# Shaping a minibinder against a bacterial nucleotidyltransferase domain

A tryptophan sits midway along a target helix, with aliphatic side chains beside it and charged ones toward either end. This was the binding site on the target, a bacterial nucleotidyltransferase domain-containing protein. Every structure below, and every verdict on whether a mutation helped, hurt or made no difference, was computed rather than measured.

Target sequence: MDNAGIEILKKMLATRGEIEFAYLFGSHAKGTAGRLSDIDIAVYVREKTLSLKRRYPYGYKAALASDLMKILNTNDVDIVVLNEAKPFLRHQAIKYGMLLKRGNEELRISFWVDTLQRYDDAKRLMKIQHDCMKKRIDRGTFGV

Starting binder, 64 residues: MSRRRYRRYSPRIRELVRRLARIYFRMYGGDPSEISISELRDEFSDVLPGFEDLFEDYFEEILQ

Co-folded model of the target and the binder:
């Protein structure tokens, strides 16, 4: 996606009061996108928005994707709702993404702190489990 | 204190960036000598533009 497409995207997201902050990620954020690449967009929204069933009968994610497909004139749009994303995907979108909507700085930094904390906690747990397994193998519980 | 830039930032933002520095130290900092502050600063330029000096100050504080 070229710079004109990015500016259209930024302008559209700026009009969306429910979006607190947003990132472009994936190949388009890295500048390696081809014509067949999906446009990967991560959004953090006001939590209340995700429960508005009458406004979004097929879900907020589908509604936003439809709006963006129309504005960008493409069907190759993929939306991640960061509120619901698992830590790995949150980490990938923010660490390697391009900021599209800066929004509330305190909320965005707080989200990054929380994401890294969960990511670091998961890594520390995996290391503890690995070290315990290694001790059992090295000792064999049968000797060290 | 004279090196700190906390007058430019809210108390909440300063707290969050300090916590972030501690998390990064733990993630990379089993050995501080393996961490380049300049590389971490570059890594943050896309994620936390405008907070790199504050992050660096807190990270240096941890290393003392």
């Amino acid at each position: 996606m070229d710079n004109a497409g990015i500016e259209i995207l930024k302008k559209m997201l700026a009009t969306r009061g429910e979006i607190e902050f947003a990132y472009l990620f994936g190949s388009h954020a890295k500048g390696t996108a081809g014509r067949l690449s999906d446009i990967d967009i991560a959004v953090y929204v006001r939590e209340k928005t995700l429960s508005l069933k009458r406004r979004y009968p097929y879900g907020y994610k589908a509604a936003l994707a439809s709006d963006l497909m129309k504005i960008l004139n493409t069907n190759d749009v993929d939306i991640v709702v960061l509120n619901e994303a698992k830590p790995f995907l949150r980490h990938q979108a923010i660490k390697y993404g391009m900021l599209l909507k800066r929004g509330n700085e305190e909320l965005r930094i707080s989200f990054w702190v929380d994401t890294l904390q969960r990511y670091d906690d998961a890594k520390r747990l995996m290391k503890i489990q690995h070290d315990c397994m290694k001790k059992r193998i090295d000792r064999g519980t049968f000797g060290v | 204190m004279s090196r700190r830039r906390y007058r430019r930032y809210s108390p909440r933002i300063r707290e969050l960036v300090r916590r972030l520095a501690r998390i990064y130290f733990r993630m990379y900092g089993g050995d501080p000598s393996e961490i380049s502050i300049s590389e971490l600063r570059d890594e943050f330029s896309d994620v936390l533009p405008g907070f790199e000096d504050l992050f660096e100050d807190y990270f240096e504080e941890i290393l003392q």

All mutations were in the binder, and residues numbered above 64 belong to the target. At the start, binder helix 2 lay along the target from Glu106, past the tryptophan, Trp112, to Arg124. Binder helix 3 and the following loop met the region of Lys95, Arg108 and Ile109. Each design was made from the best one so far, the incumbent.

## Design 1: S10Y, I23K, R26L

For the S10Y, I23K, R26L variant, predicted affinity declined sharply. Binder loop residue Ser10 had hydrogen-bonded to Glu106, while in helix 2 Ile23 had rested on Leu116 and Gln117 and Arg26 had formed a salt bridge with Asp120. No reliable complex emerged, perhaps because a charge had replaced a hydrophobic contact, and vice versa. The starting design stayed.

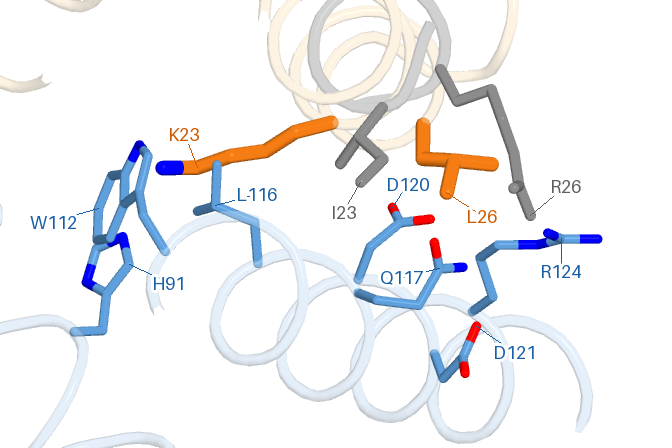
I23K and R26L laid onto the earlier pose near target Leu116, Gln117 and Asp120, with old side chains gray, new ones orange and target residues blue. Only one of the repeated predictions is pictured each time, with dashes for its possible hydrogen bonds; the description keeps to bonds found in a majority of the models.

## Design 2: V47L, L48F, F51M

Carrying V47L, L48F and F51M, the binder was predicted to bind better, and it became the incumbent. In the loop after helix 3, Leu48 had touched only Ile109, whereas Phe48 also reached Arg108 and Trp112. Leu47 kept the backbone hydrogen bond to Arg108 and the contact with Trp112, and Met51 still met Glu105 and Ile109.

Elsewhere, binder Arg12 gained a salt bridge to Glu106, and Tyr24 settled against Lys95 and Trp112. The broad phenyl ring at 48 plausibly buried more nonpolar surface, although the gain cannot be assigned to any one mutation.

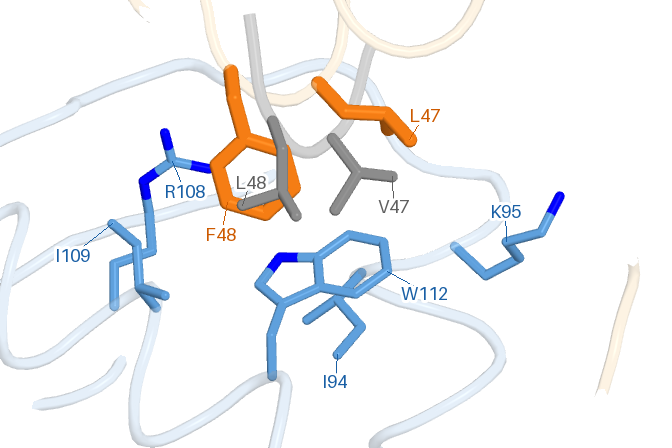
V47L and L48F beside target Arg108, Ile109 and Trp112.

## Design 3: Y6R, I13T, R14Q

The Y6R, I13T, R14Q variant was expected to bind more tightly than the incumbent, and replaced it. In helix 2, Ile13 had merely leaned on Glu106, but Thr13 hydrogen-bonded to it, and Ser10 regained its own bond there. A hydroxyl suits a carboxylate, which may have outweighed the loss of binder Val17's contact with Ile109 and Met51's with Glu105. Positions 6 and 14 made no lasting contact before or after, though they could have contributed indirectly.

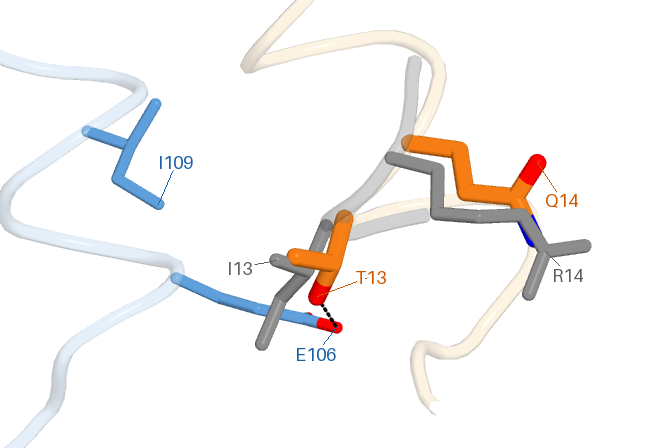
I13T and R14Q with target Glu106 and Ile109.

## Design 4: Y24V, R26I, M51I

The computed effect of Y24V, R26I and M51I on binding was strongly detrimental. In helix 2, Tyr24 had hydrogen-bonded to Lys95 and lain against it, Trp112 and Leu116. Valine lacks that reach, and Ile26 could not replace the salt bridge to Asp120. Met51's contact with Ile109 was also at stake. The binder could not be placed with confidence, and design 3 remained the incumbent.

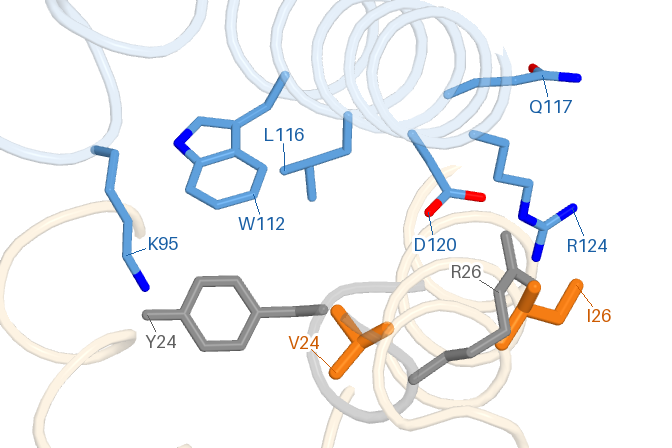
Y24V and R26I near target Lys95, Trp112, Leu116 and Asp120.

## Design 5: L16W, R26G, L47D

L16W, R26G and L47D produced much looser predicted binding, with no dependable pose. In helix 2, Leu16 had fitted against Glu106, Ile109 and Ser110, where tryptophan may have been too bulky. Gly26 gave up the charge facing Asp120 and tends to destabilize helices, while Asp47 put a carboxylate where leucine had covered Trp112.

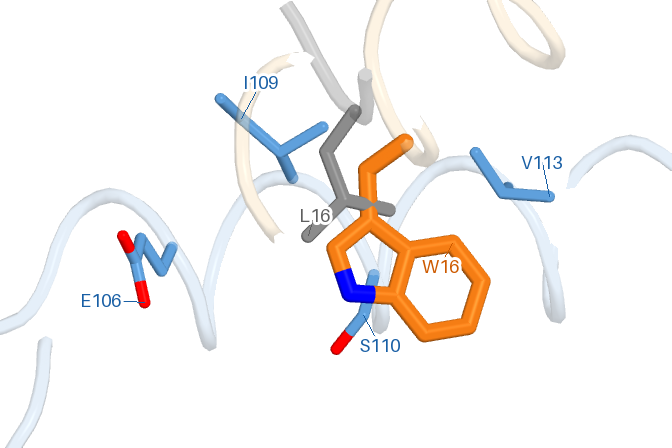
L16W beside target Glu106, Ile109 and Ser110.

## Design 6: S2R, L47V, I62L

Once S2R, L47V and I62L were introduced, the modelled interaction weakened greatly. Positions 2 and 62, in the binder's first and last helices, had no steady contacts either way. Val47 preserved leucine's contacts with Arg108 and Trp112, but binder Tyr24 stopped packing against Lys95, and Pro49 left Leu99. The shorter side chain may have shifted its surroundings, though the contacts hardly explain so large a drop.

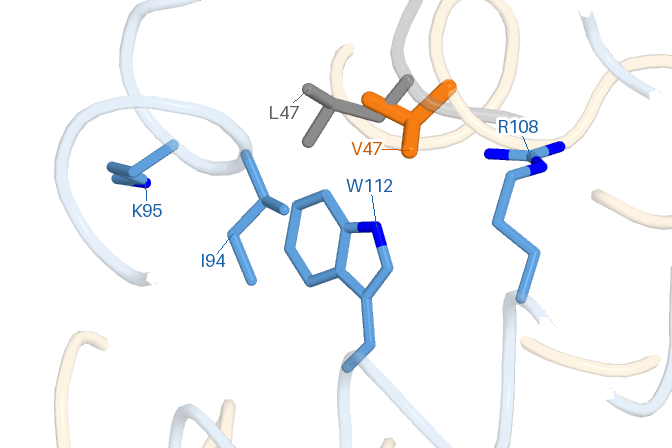
L47V among target Ile94, Lys95, Arg108 and Trp112.

## Design 7: L20M, F48V, P49Y

For the L20M, F48V, P49Y variant, computed affinity fell steeply. In helix 2, Met20 kept Trp112 and Val113 but lost Ile109. Val48, apparently too short, retained none of phenylalanine's contacts. Tyr49 rested on Arg102, without proline's backbone hydrogen bond to that residue or its contact with Leu99. Binder Leu16 also let go of Ile109, and Tyr24 of Lys95.

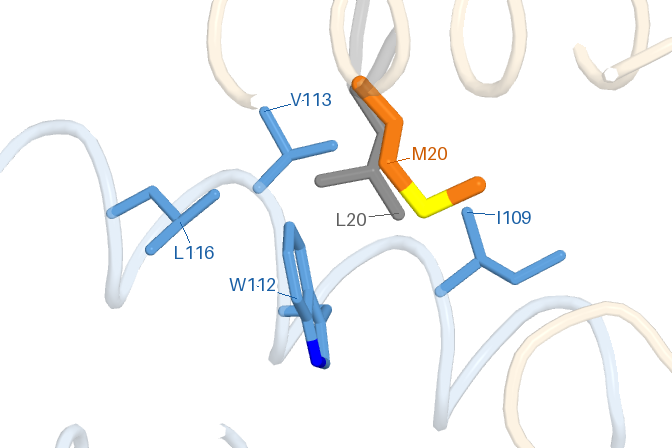
L20M facing target Ile109, Trp112 and Val113.

## Design 8: S10D, E43S, F48Y

With S10D, E43S and F48Y, the binder was predicted to bind far worse than the incumbent. No trustworthy pose was found, so the causes can only be inferred. Asp10 may have repelled Glu106, serine's former partner. Ser43, in helix 3, could not maintain glutamate's salt bridge to Lys95, and Tyr48 added a hydroxyl to a well-packed ring.

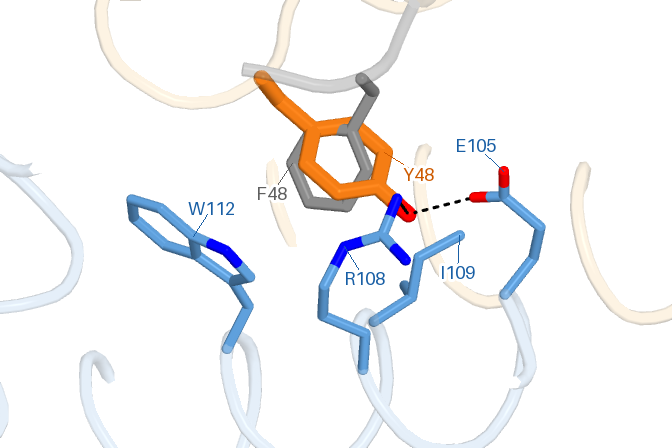
F48Y near target Arg108, Ile109 and Trp112.

## Design 9: I35F

The I35F variant was expected to bind about as tightly as the incumbent. Neither side chain at this binder loop position engaged the target steadily, so the added hydrophobic surface presumably went unused. The mutation was not carried forward.

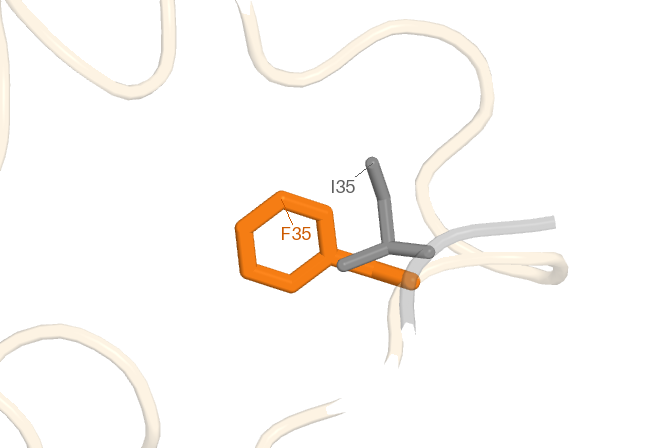
I35F, with no target residue close enough to draw.

## Design 10: F48W

The predicted effect of F48W on binding was severely detrimental. Phe48 had nestled among Arg108, Ile109 and Trp112, but Trp48 held no stable contact, suggesting that the larger ring did not fit. Binder Tyr24 also lost Lys95 and Trp112. New hydrogen bonds from binder Asp46 to target Tyr23 and Arg108 did not compensate.

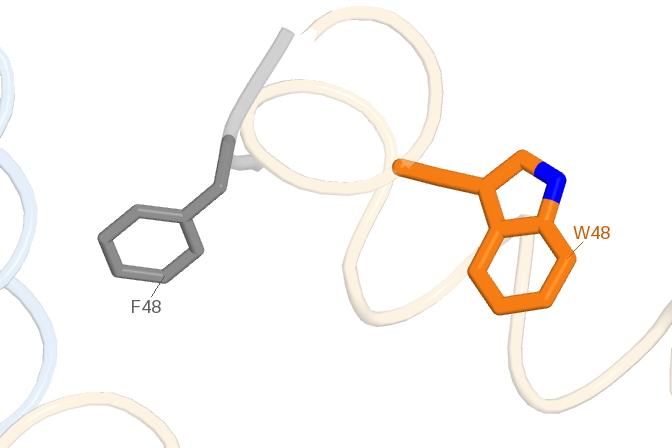
F48W, with the old binder laid onto the new pose and no target residue near enough to draw.

## Design 11: L16I, Y24G, Y28D

L16I, Y24G and Y28D, all in helix 2, gave far looser modelled binding and no credible complex. Tyr28 had hydrogen-bonded to His91 and, like Tyr24, covered Lys95 and Leu116. Removing both rings probably stripped that patch of its packing, while β-branched Ile16 may have sat less well on Ile109.

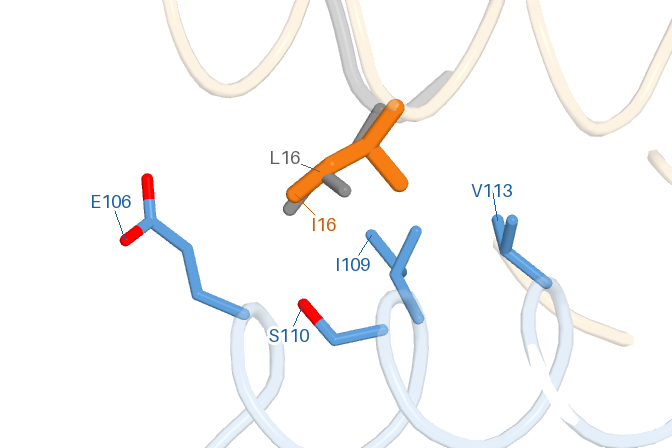
L16I beside target Glu106, Ile109 and Ser110.

## Design 12: R19L, L20F, R26Y

Once R19L, L20F and R26Y were introduced into helix 2, the predicted interaction weakened drastically. Arg19 had lain against Val113, and Leu20 against Ile109, Trp112 and Val113. Phenylalanine may have crowded that central spot, and Tyr26 offered Asp120 no countercharge. The pose was too uncertain to show the new contacts.

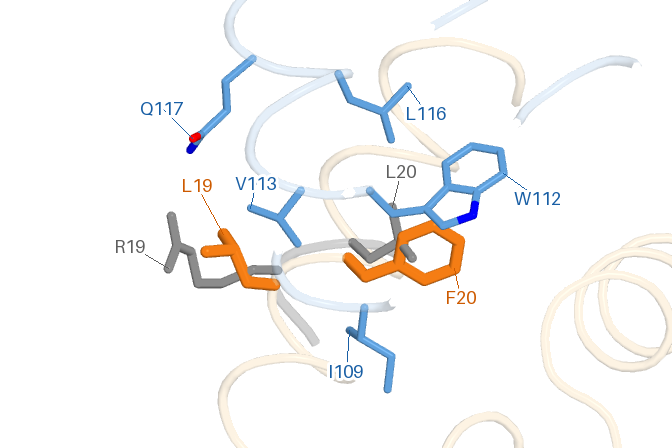
L20F and R19L near target Ile109, Trp112 and Val113.

## Design 13: L16E, R26Q, F48E

For the L16E, R26Q, F48E variant, predicted affinity dropped far below the incumbent's, and no convincing pose remained. Binder Leu16 and Phe48 had both covered Ile109, and burying carboxylates there would mean a costly loss of water. Together with the removal of Arg26, the mutations also made the binder more negative opposite Glu105, Glu106 and Asp120.

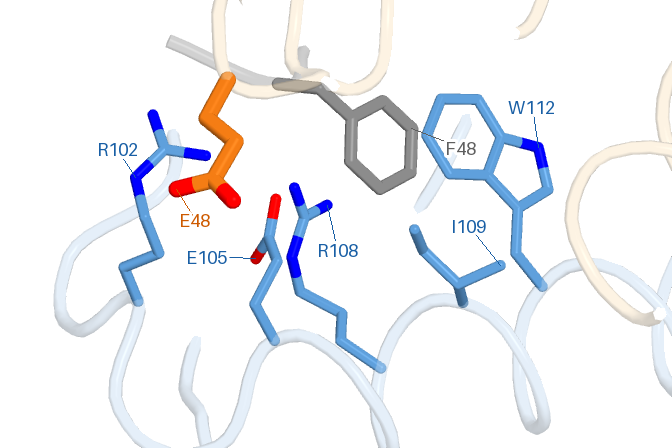
F48E near target Glu105, Arg108, Ile109 and Trp112.

## Design 14: R26Q, E43L, L47Q

Carrying R26Q, E43L and L47Q, the binder was computed to bind much worse. Gln26 reduced the Asp120 salt bridge to a hydrogen bond, Leu43 abandoned Lys95, and Pro49 slipped off Leu99. Gln47 kept Arg108 and Trp112 and even added a hydrogen bond to target Tyr23. Neutral hydrogen bonds may have been poor payment for ion pairs and a nonpolar side chain on Trp112.

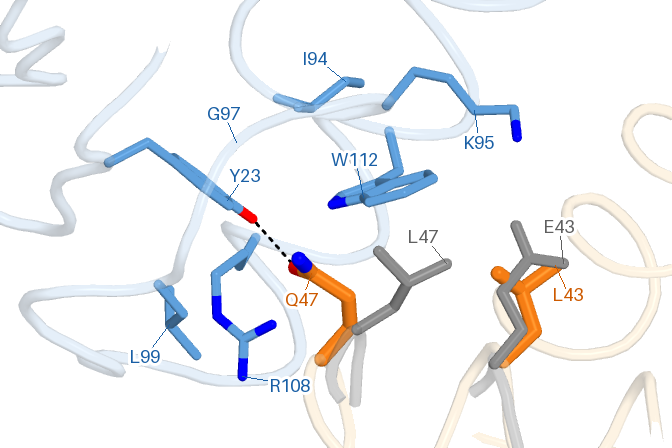
L47Q and E43L with target Tyr23, Lys95, Arg108 and Trp112.

## Design 15: F48Y

The variant with F48Y alone was expected to bind far more weakly than the incumbent. Tyr48 kept phenylalanine's packing partners and hydrogen-bonded to the backbone of Arg108. However, binder Tyr24 left Lys95 and bonded to Trp112 instead, and Met27 lost Tyr119. Accommodating the hydroxyl may have displaced the interface, but since contacts were gained as well as lost, they do not fully explain the result.

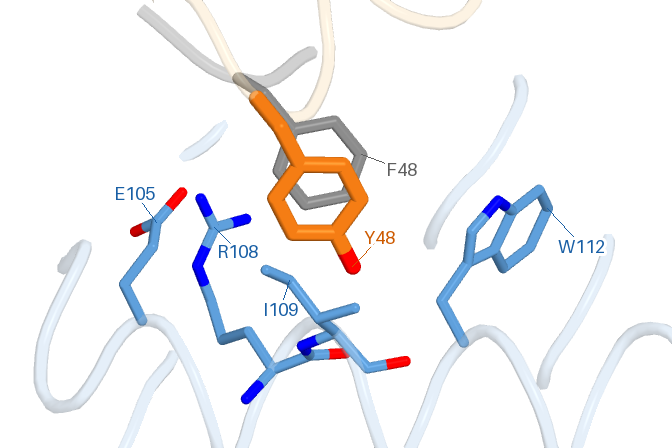
F48Y among target Glu105, Arg108, Ile109 and Trp112.

## Design 16: R19E, L20Q, E43K

The modelled effect of R19E, L20Q and E43K on binding was highly unfavorable, and the binder adopted a different pose. Glu19 lost Val113, and Lys43 no longer paired with Lys95, whose charge it now shared. Gln20 touched Val113 and Leu116 but not Ile109 or Trp112, consistent with an amide being ill suited to the hydrophobic center.

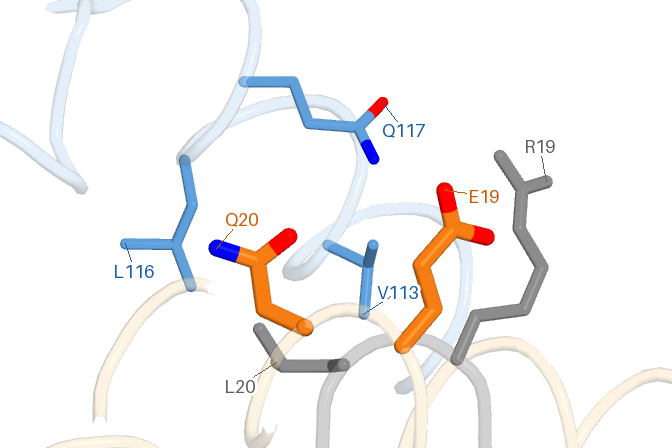
L20Q and R19E near target Val113, Leu116 and Gln117, with the old binder laid onto the new pose.

## Design 17: V17A

V17A produced tighter predicted binding, and this design succeeded design 3 as the incumbent. Both valine and alanine only grazed Ile109 from helix 2, and binder Glu43 lost its salt bridge to Lys95, so the contacts do not explain the gain. Alanine favors helices more than valine does and may have steadied this one.

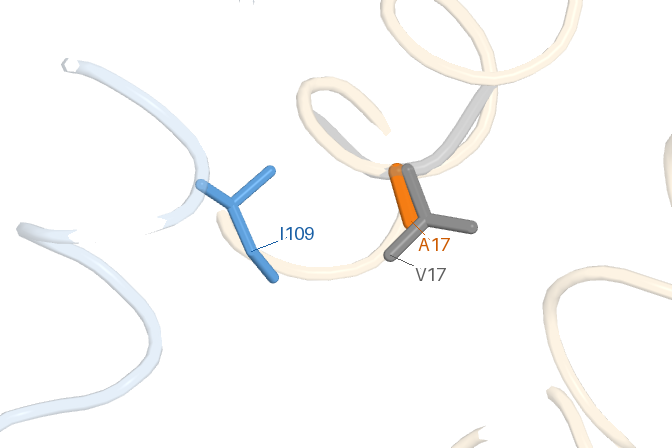
V17A beside target Ile109.

## Design 18: R12H, M27Y, F48E

Once R12H, M27Y and F48E were introduced, the computed interaction weakened severely, leaving no reliable pose. In helix 2, Arg12 had paired with Glu106, a role that mostly neutral histidine would fill poorly. Flexible Met27 had lain on Leu116 and Asp120, where a rigid ring might not fit, and Glu48 put a charge in place of the phenyl ring against Ile109 and Trp112.

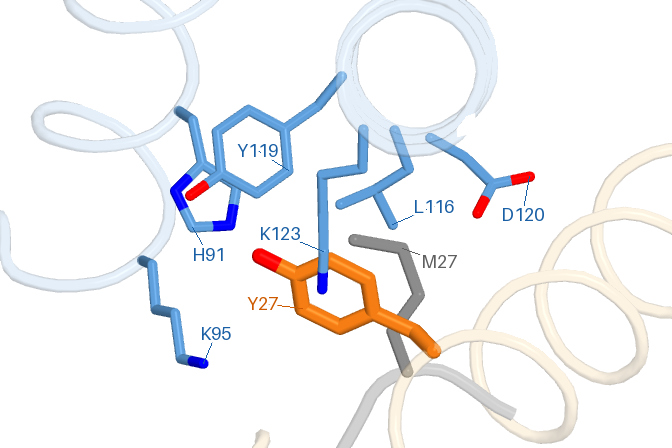
M27Y near target Leu116, Tyr119 and Asp120.

## What the target wants

Design 17 was the best overall, with far better predicted binding than the start. It carried Y6R, I13T, R14Q, V17A, V47L, L48F and F51M.

Final sequence: MSRRRRRRYSPRTQELARRLARIYFRMYGGDPSEISISELRDEFSDLFPGMEDLFEDYFEEILQ

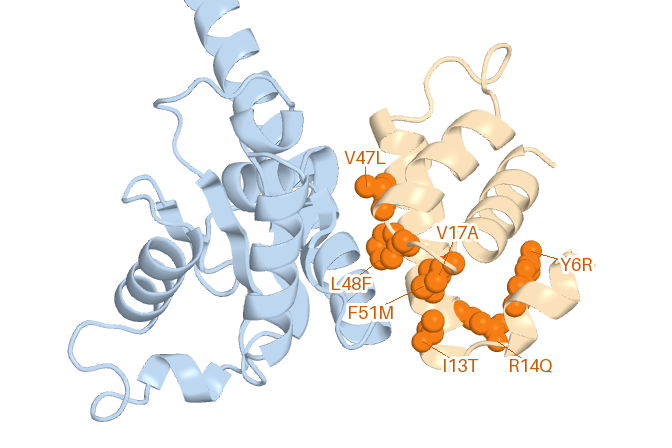
The final complex, with the target pale blue, the binder pale orange and side chains that differ from the start as orange spheres.

The predictions favored close-fitting nonpolar side chains over target Ile109, Trp112, Val113 and Leu116, supplied by binder Leu16, Leu20, Ile23, Met27, Leu47, Phe48 and Met51. The clearest preference was for phenylalanine at 48, where either tyrosine or tryptophan alone was very costly. At the margin, position 17 did better with alanine than with valine.

Around this core, the favored design met target Glu106 with Ser10, Arg12 and Thr13, Lys95 and His91 with Tyr24 and Tyr28, and Asp120 with Arg26. Binder Leu47 and Pro49 added backbone hydrogen bonds to Arg108 and Arg102, while Glu43's salt bridge appeared dispensable. Every design that replaced Arg26 fared far worse, though always alongside other mutations, a caveat that applies to most of these positions.

The predictions argued against putting charged or polar groups in the core, resizing its side chains, or removing the interface tyrosines, and an extra hydrogen bond was no assurance of a better design.